# Interface mutations in a minibinder designed against thioredoxin

The target was thioredoxin from fabids.

Target sequence: MSQAPLFSSIHRYAIIEINEIQFNDTVLKANCPVLVEFVANWCSPCRLISPTIESLAQEYEDRLTVAKIDHDANPRLIEEYKVYGLPTLIHFKNGQEVPESRREGAITKVKLKDYVDALLESISVS

Starting binder sequence: QKKYTLIIKKKKGNKIRYTIIIFDEKNKIIFILKIDKYKDGSYDLEQTAYGPGPDAEELLKLVQ

Backbone model:
Amino acid sequence: MSQAPLFSSIHRYAIIEINEIQFNDTVLKANCPVLVEFVANWCSPCRLISPTIESLAQEYEDRLTVAKIDHDANPRLIEEYKVYGLPTLIHFKNGQEVPESRREGAITKVKLKDYVDALLESISVS
Amino acid sequence: QKKYTLIIKKKKGNKIRYTIIIFDEKNKIIFILKIDKYKDGSYDLEQTAYGPGPDAEELLKLVQ
């Protein structure tokens, strides 16, 4: 049968990019918490925090799914979740947006890690 | 009308907070940069885009 070096070195993507069609299954029906990041190619602050989000997604891979959603391609989600400024982070667990989890705007790497850590700790208590 | 920039400076204890807001030609906000500049020369920043705008590094020059 096939034996391929490529399969033995397959790398998991830390951040998955999804759209409106995939949202229900990937975010709302997920078995683990999902951090959703809304971005756009014109959003310079989105690019600024991208390396930090990637690093955090890899660090918490077994406890958190990170999903990236393009603002311009997904107008229904933008309107439903009232996403106006970018980047916007929203945390989901058990099919629901976690209350007070929203973060609008790019912040420093240290503060972003603190934010993600706090979300993971507070959810584990519920 | 052209894009324009509003800079708001507020002293808060050991820091100065600058809020830089960029408006498009229709007076809609397209970018907000918040900078906390501390006496030791360090700073924190937060930036939010509502449309295409400049990079924060260019705007930081406005507040030295």
């Amino acid at each position: 049968m096939s034996q391929a070096p490529l399969f033995s070195s397959i790398h998991r993507y830390a951040i998955i990019e999804i759209n409106e069609i995939q949202f229900n299954d990937t975010v709302l029906k997920a078995n683990c918490p999902v951090l959703v990041e809304f971005v756009a190619n014109w959003c310079s602050p989105c690019r600024l925090i991208s390396p930090t989000i990637e690093s955090l997604a890899q660090e918490y891979e077994d406890r958190l799914t990170v999903a990236k959603i393009d603002h311009d391609a997904n107008p229904r989600l933008i309107e439903e979740y009232k996403v106006y400024g970018l980047p916007t982070l929203i945390h989901f667990k058990n099919g629901q947006e976690v209350p007070e989890s929203r973060r609008e705007g790019a912040i420093t790497k240290v503060k972003l890690k603190d934010y993600v850590d706090a979300l993971l700790e507070s959810i584990s208590v519920s | 009308q052209k894009k324009y920039t509003l800079i708001i400076k507020k002293k808060k204890g050991n820091k100065i907070r600058y809020t830089i807001i960029i408006f498009d030609e229709k007076n809609k906000i397209i970018f907000i940069l918040k900078i906390d500049k501390y006496k030791d020369g360090s700073y924190d920043l937060e930036q939010t885009a509502y449309g295409p705008g400049p990079d924060a590094e260019e705007l930081l020059k406005l507040v030295q």

All structures and binding effects described here were predicted by computation, and none was measured experimentally.

## Trial 1: F31Y/L45D/A49F

These mutations fell in the binder's third and fourth strands. Phe31 lay against target Pro45, and Leu45 grazed target Ala106, Ile107 and Thr108. Ala49 sat against target Trp42, Cys43 and Pro45 and shared a backbone hydrogen bond with target Leu86.

The variant was a far poorer predicted binder than the starting design, which remained the incumbent. It could not be placed reliably on the target. Phenylalanine may have been too large for the enclosed alanine site, although the other mutations could also have contributed.

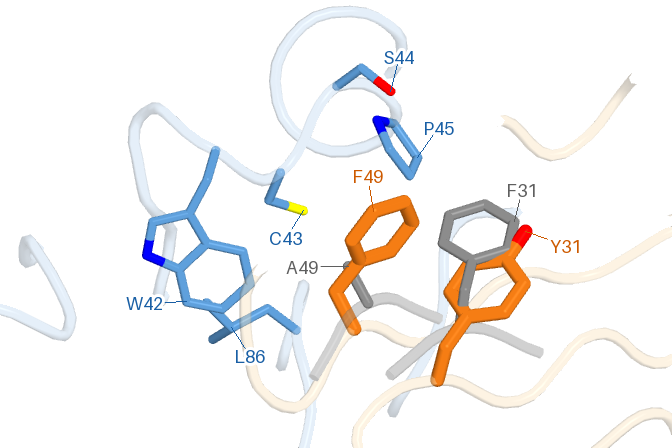
Binder mutations A49F and F31Y near target Trp42, Cys43 and Pro45, with old side chains in gray, new ones in orange and target residues in blue. Each close-up shows one of several predicted models, with close polar atoms joined by dashes; only those that persist from model to model count as bonds in the text.

## Trial 2: D44S/L45K/T48D

Besides Leu45, this trial changed two residues in the binder's fourth strand: Asp44, which formed a salt bridge with target Lys111, and Thr48, which rested on target Gly85, Glu104 and Gly105.

The mutations were predicted to impair binding severely and were dropped. No dependable complex emerged. Serine could not preserve the salt bridge, and an aspartate at binder position 48 may have been repelled by target Glu104.

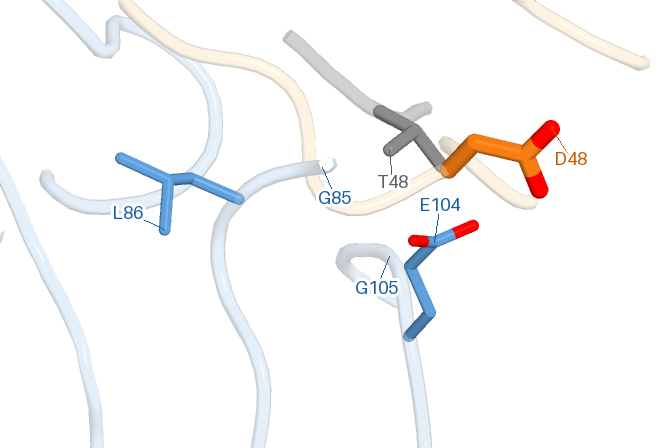
Binder mutation T48D near target Gly85 and Glu104, with the variant laid onto the earlier design's pose.

## Trial 3: G51M/P54T

In the loop after the binder's fourth strand, Gly51 brushed target Trp42 and Pro54 brushed target Ser44.

This pair underperformed badly in silico, left the binding mode uncertain and was discarded. Such light contacts do not explain the loss. Glycine and proline have unusual backbone preferences, so replacing both may have reshaped the loop.

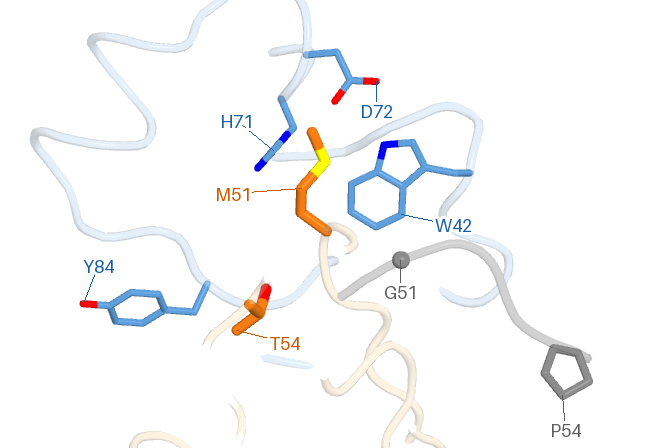
Binder mutations G51M and P54T with target Trp42, His71, Asp72 and Tyr84.

## Trial 4: A49E/Y50F/P52S

Binder Ala49, beside target Trp42, Cys43 and Pro45, was mutated along with two loop residues. Binder Tyr50 lay against target Tyr84 and Gly85 and hydrogen-bonded to target Glu104, while binder Pro52 rested on target Trp42.

The set was expected to hurt binding greatly and was rejected. Its position on the target was unresolved. Forcing a charged glutamate into a snug, largely nonpolar site was one plausible cause, perhaps compounded by losing the tyrosine hydroxyl and the proline ring.

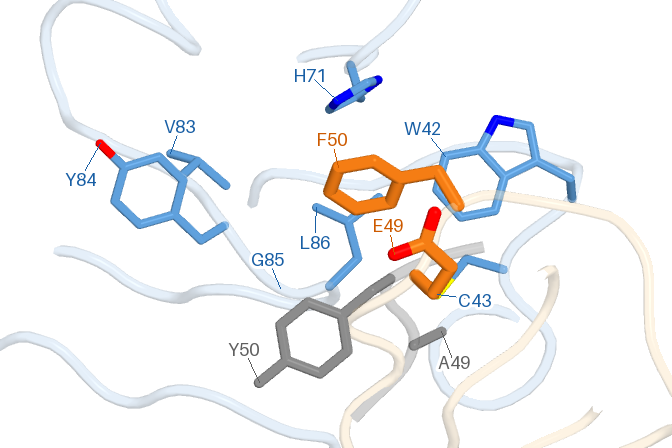
Binder mutations Y50F and A49E near target Trp42, Cys43, Tyr84 and Gly85.

## Trial 5: D44Y/Q47L/D55L

Binder Asp44 was paired with target Lys111. Binder Gln47, in the same strand, contacted target Pro45 and made a backbone hydrogen bond with target Ala106. Binder Asp55, in the loop, skimmed target Ser44 and Arg47.

Predicted binding was essentially unchanged, and the incumbent stayed. Binder Tyr44 hydrogen-bonded to target Arg103 and lay against target Ile107 and Lys111, possibly compensating for the salt bridge. Both new leucines kept their predecessors' contacts, and binder Ala56 gained packing and a backbone hydrogen bond with target Ser44.

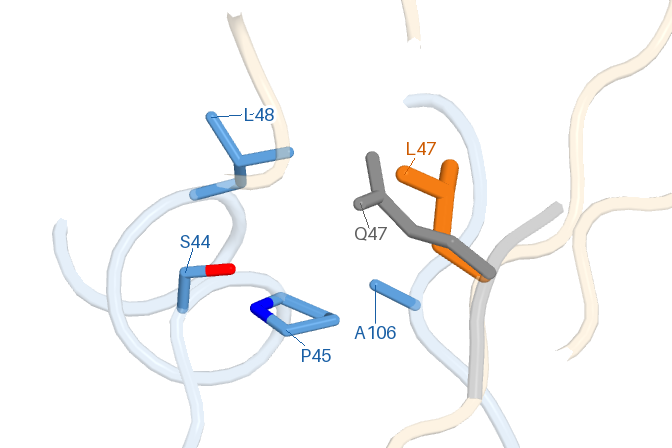
Binder mutation Q47L near target Pro45, Leu48 and Ala106.

## Trial 6: L45R/A49F/Y50V

The residues replaced were binder Leu45, near target Ile107, binder Ala49, against target Cys43 and Pro45, and binder Tyr50, against target Tyr84 and Gly85.

A much poorer predicted binder resulted, with no trustworthy placement, and it was set aside. The A49F mutation shared with trial 1 again suggested crowding, although valine also removed the neighboring aromatic ring.

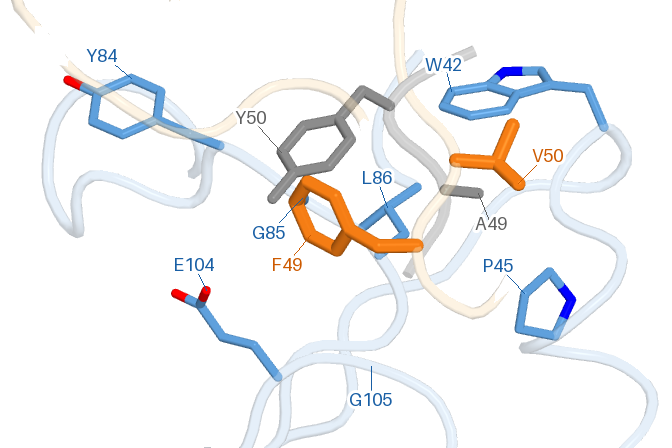
Binder mutations A49F and Y50V near target Trp42, Pro45 and Tyr84.

## Trial 7: L45F/E46M/A49N

Along the binder's fourth strand, Leu45 grazed target residues 106–108, Glu46 lay against target Ile107, and Ala49 adjoined target Trp42, Cys43 and Pro45.

The variant underperformed the incumbent by a wide margin in silico and was not kept. The binder had no well-defined docking position. Even the modestly larger, polar asparagine may have fitted the alanine site poorly, but its effect was not isolated.

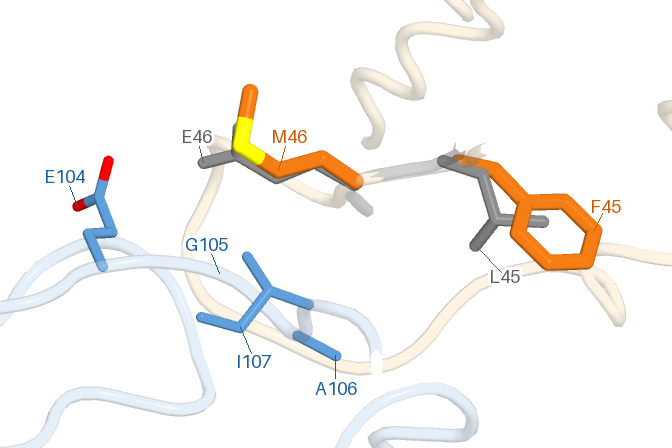
Binder mutations E46M and L45F near target Ala106 and Ile107, with the variant laid onto the earlier design's pose.

## Trial 8: I16T/Q47F

Binder Ile16, in the second strand, had no persistent contact with the target. Binder Gln47 touched target Pro45 and was backbone-bonded to target Ala106.

The pair was predicted to improve binding, and this variant became the incumbent. Binder Phe47 kept both interactions and also reached target Leu48. Binder Leu45 settled against target Ile107, and binder Ala56 gained packing and a backbone hydrogen bond with target Ser44, while Thr16 made no lasting contact. The aromatic ring probably covered the nonpolar target Pro45–Leu48 patch better than glutamine or the leucine of trial 5, though an indirect effect of I16T was not excluded.

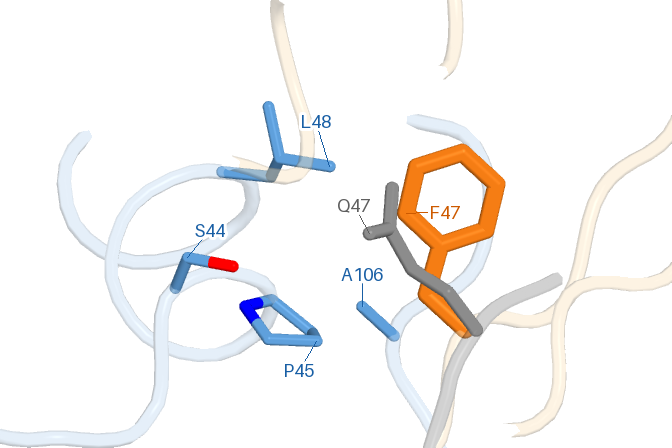
Binder mutation Q47F near target Pro45, Leu48 and Ala106.

## Trial 9: T48V/P52V/P54K

In the incumbent, binder Thr48 contacted target Gly85 and Glu104, binder Pro52 rested on target Trp42, and binder Pro54 made a backbone hydrogen bond to target Ser44.

The variant was a poorer predicted binder and was dropped. Binder Val48 kept the threonine's contacts and added target Gly105, but Val52 and Lys54 only grazed their target partners. Binder Ala56 lost contact with target Pro45 and Leu48, and binder Glu57 with target Leu48. Removing both prolines probably loosened the loop and the start of the helix.

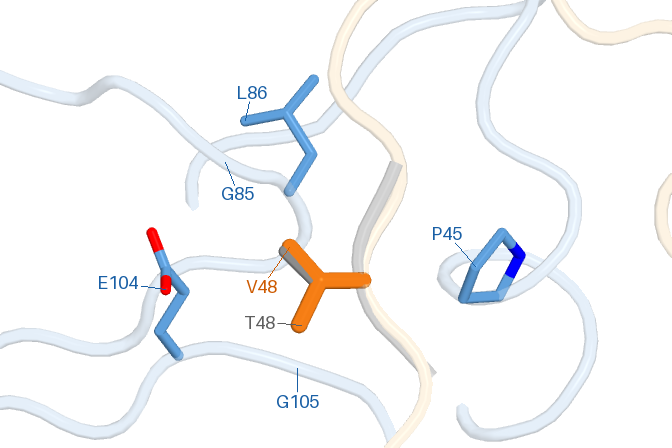
Binder mutation T48V near target Gly85, Glu104 and Gly105.

## Trial 10: F31Y/G51E

Binder Phe31 lay against target Pro45, and binder Gly51 lightly touched target Trp42.

The variant performed about as well as the incumbent in silico and did not replace it. Binder Tyr31 only skimmed target Ser44 and Pro45, and Glu51 remained marginal to target Trp42. Binder Pro54 lost its hydrogen bond to target Ser44, and binder Ala56 its packing against target Ser44 and Pro45. These losses had little apparent cost, suggesting that neither F31Y nor the removal of Gly51 alone explained trials 1 and 3.

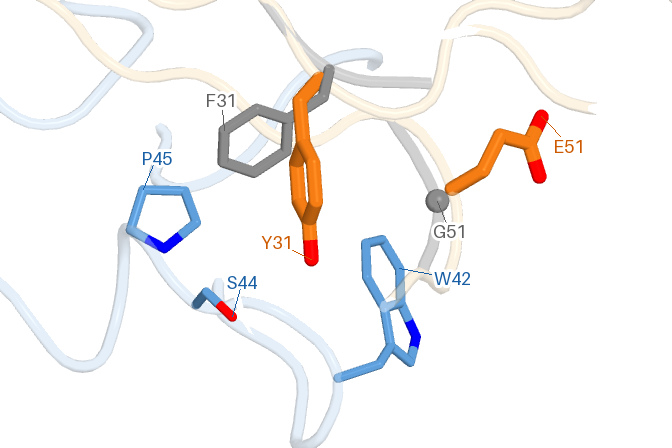
Binder mutations F31Y and G51E near target Trp42, Ser44 and Pro45.

## Trial 11: F31M/E46P/F47E

Binder Phe31 and Phe47 both contacted target Pro45, with Phe47 also touching target Leu48 and backbone-bonded to target Ala106. Binder Glu46 lay against target Ile107.

These mutations were expected to hurt binding severely and were discarded. No convincing complex was obtained. Proline may have distorted the strand beside its hydrogen bond to the target, while glutamate brought a charge to a nonpolar patch.

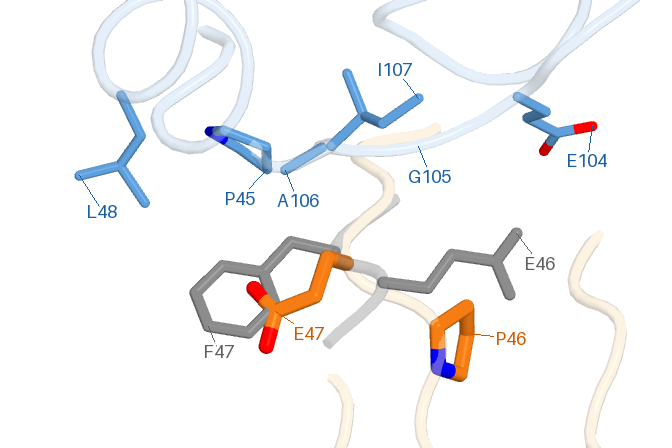
Binder mutations F47E and E46P near target Pro45, Leu48, Ala106 and Ile107.

## Trial 12: L45K/Y50F/D55Y

Binder Leu45 now rested on target Ile107 and Thr108. Binder Tyr50 contacted target Tyr84 and Gly85 and hydrogen-bonded to target Glu104, and binder Asp55 skimmed target Ser44 and Arg47.

The combination was predicted to impair binding, so the incumbent stood. Binder Lys45 and Tyr55 made only glancing contacts, and Phe50 kept its packing without the hydrogen bond. Binder Phe31 left target Pro45, and binder Pro54 and Ala56 lost their backbone hydrogen bonds to target Ser44. The cost was probably spread over several sites.

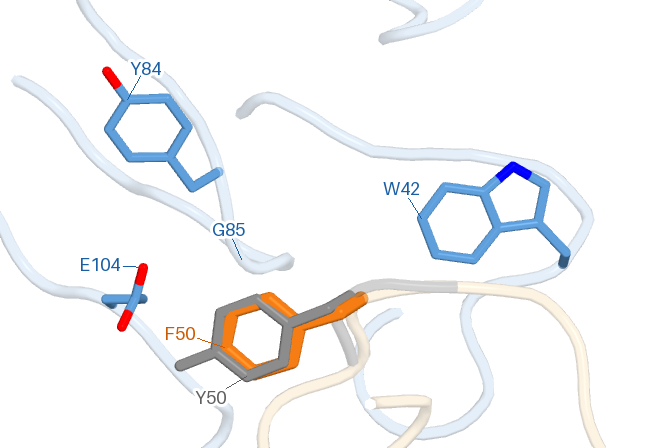
Binder mutation Y50F near target Tyr84, Gly85 and Glu104.

## Trial 13: E46G/A49L

Binder Glu46 contacted target Ile107, while binder Ala49 sat against target Cys43 and Pro45 and was backbone-bonded to target Leu86.

The variant underperformed heavily in silico, could not be docked with any certainty and was rejected. Leucine's poor showing suggested that size, as well as polarity, limited binder position 49. Glycine may also have destabilized the strand.

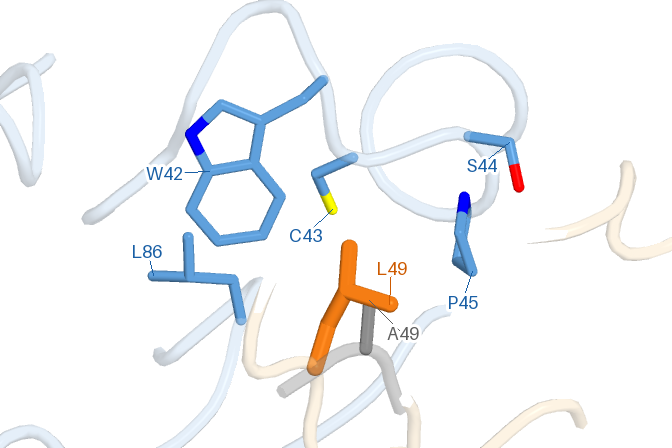
Binder mutation A49L near target Cys43, Pro45 and Leu86.

## Trial 14: I30V/L45Y/V63I

Binder Leu45 lay against target Ile107 and Thr108. Neither Ile30, in the binder's third strand, nor Val63, in its helix, touched the target consistently.

This variant was a better predicted binder and became the incumbent with all three mutations. Binder Tyr45 contacted the same target residues as leucine, and the other two positions stayed out of the interface. A broader ring may have covered the target loop better, but the contacts did not establish the cause. The similar phenylalanine in trial 7 had been accompanied by A49N, which may have masked any benefit.

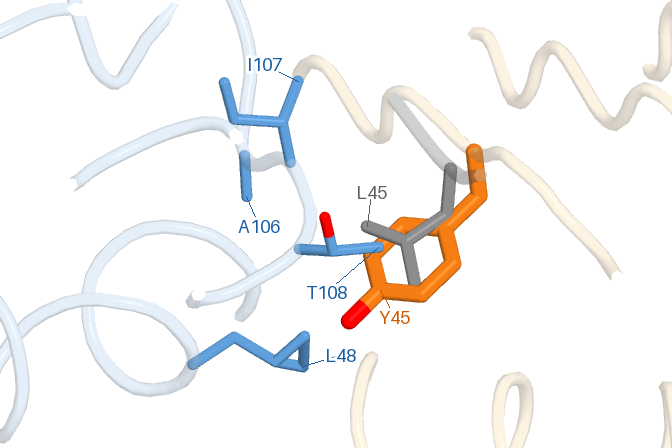
Binder mutation L45Y near target Ala106, Ile107 and Thr108.

## Trial 15: Y50A/A56I

Binder Tyr50 contacted target Tyr84, Gly85 and Glu104. Ala56, at the start of the binder's helix, lay against target Ser44 and Pro45, with a backbone hydrogen bond to the serine.

The pair was expected to hurt binding and was not retained. Binder Ala50 only brushed target Trp42 and Tyr84, while Ile56 kept its interactions with target Ser44 but lost target Pro45. Loss of the tyrosine's broad contact surface was the likelier cause.

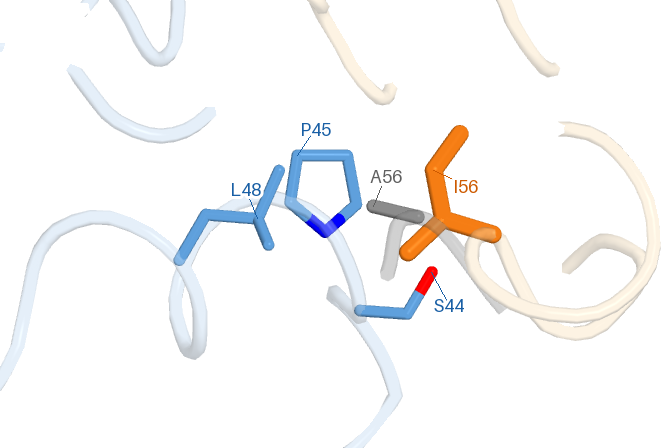
Binder mutation A56I near target Ser44, Pro45 and Leu48.

## Trial 16: E46D/G51A/L60F

In this incumbent, binder Glu46 formed a salt bridge with target Arg103 and contacted target Gly105 and Ile107. Binder Gly51 grazed target Trp42, and Leu60, in the binder's helix, grazed target Leu48.

The variant underperformed in silico and was dropped. Binder Asp46 kept the salt bridge and the contact with target Ile107 but not with Gly105. Binder Ala51 remained peripheral, and Phe60 had no stable target contact. The shorter acid or a less comfortable helix fit could have been responsible.

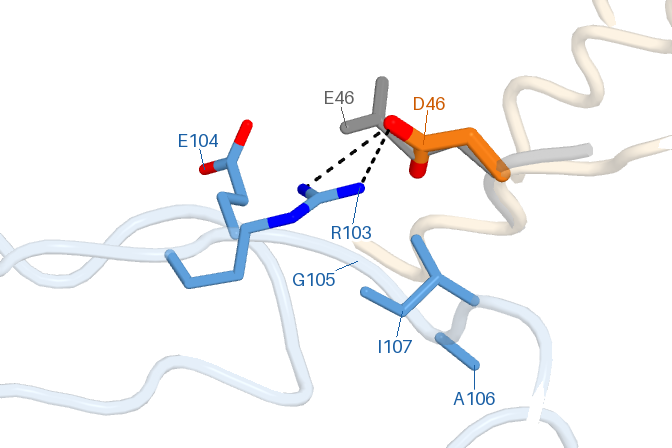
Binder mutation E46D near target Arg103, Gly105 and Ile107.

## Trial 17: D55T

Binder Asp55, immediately before the helix, lightly touched target Ser44.

The mutation was predicted to improve binding, and the variant became the incumbent. Binder Thr55 still only brushed the serine. However, binder Leu59 gained contacts with target Ser44, Pro45 and Leu48, while binder Ala56 lost its packing and hydrogen bond there. The benefit therefore appeared indirect, perhaps from a helix shift that brought a larger nonpolar side chain onto the patch. Leucine and tyrosine at binder position 55, each tried alongside other mutations, had produced no such gain.

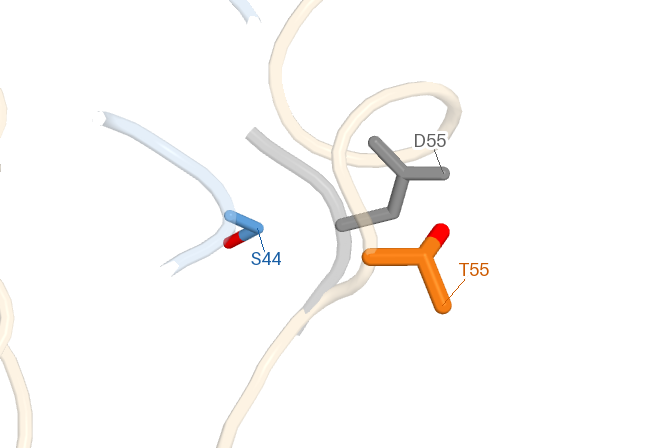
Binder mutation D55T beside target Ser44.

## Resulting design and target preferences

The best design carried I16T/I30V/L45Y/Q47F/D55T/V63I. It was a far better predicted binder than the starting design, with a confidently modelled interface.

Final binder sequence: QKKYTLIIKKKKGNKTRYTIIIFDEKNKIVFILKIDKYKDGSYDYEFTAYGPGPTAEELLKLIQ

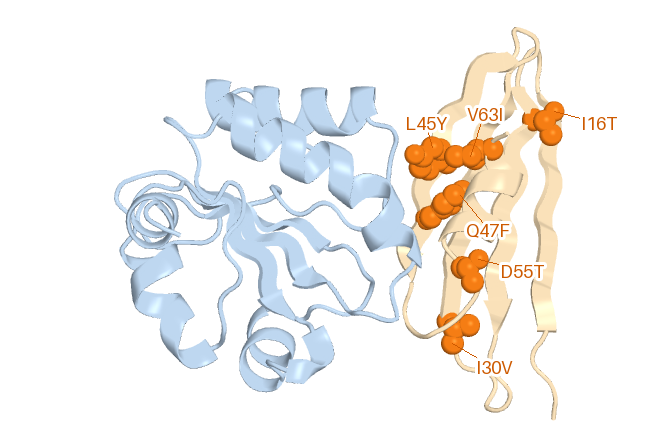
The final complex, with the target in pale blue, the binder in pale orange and side chains that differ from the start as orange spheres.

The predictions favored a binder strand anchored by backbone hydrogen bonds from position 47 to target Ala106 and from position 49 to target Leu86. Alanine suited binder position 49, against target Trp42, Cys43 and Pro45. Every variant with a larger residue there was a far poorer predicted binder, although all carried other mutations.

Aromatic side chains were favored at binder Phe47, against target Pro45 and Leu48, at binder Tyr45, over target Ala106–Thr108, and at binder Tyr50, beside target Tyr84 and Gly85. Binder Phe31, Leu59 and Leu60 completed the nonpolar cover of the target Pro45–Leu48 patch, apparently helped by threonine at binder position 55. Binder Glu46 and Asp44 paired with target Arg103 and Lys111, respectively, though tyrosine appeared tolerable at position 44.

The predictions argued against enlarging binder Ala49, placing charges at binder positions 45, 47 or 48, introducing proline or glycine at binder position 46, and removing the binder's loop prolines at 52 and 54. Because these mutations were tested only in combinations, each caution remains an inference.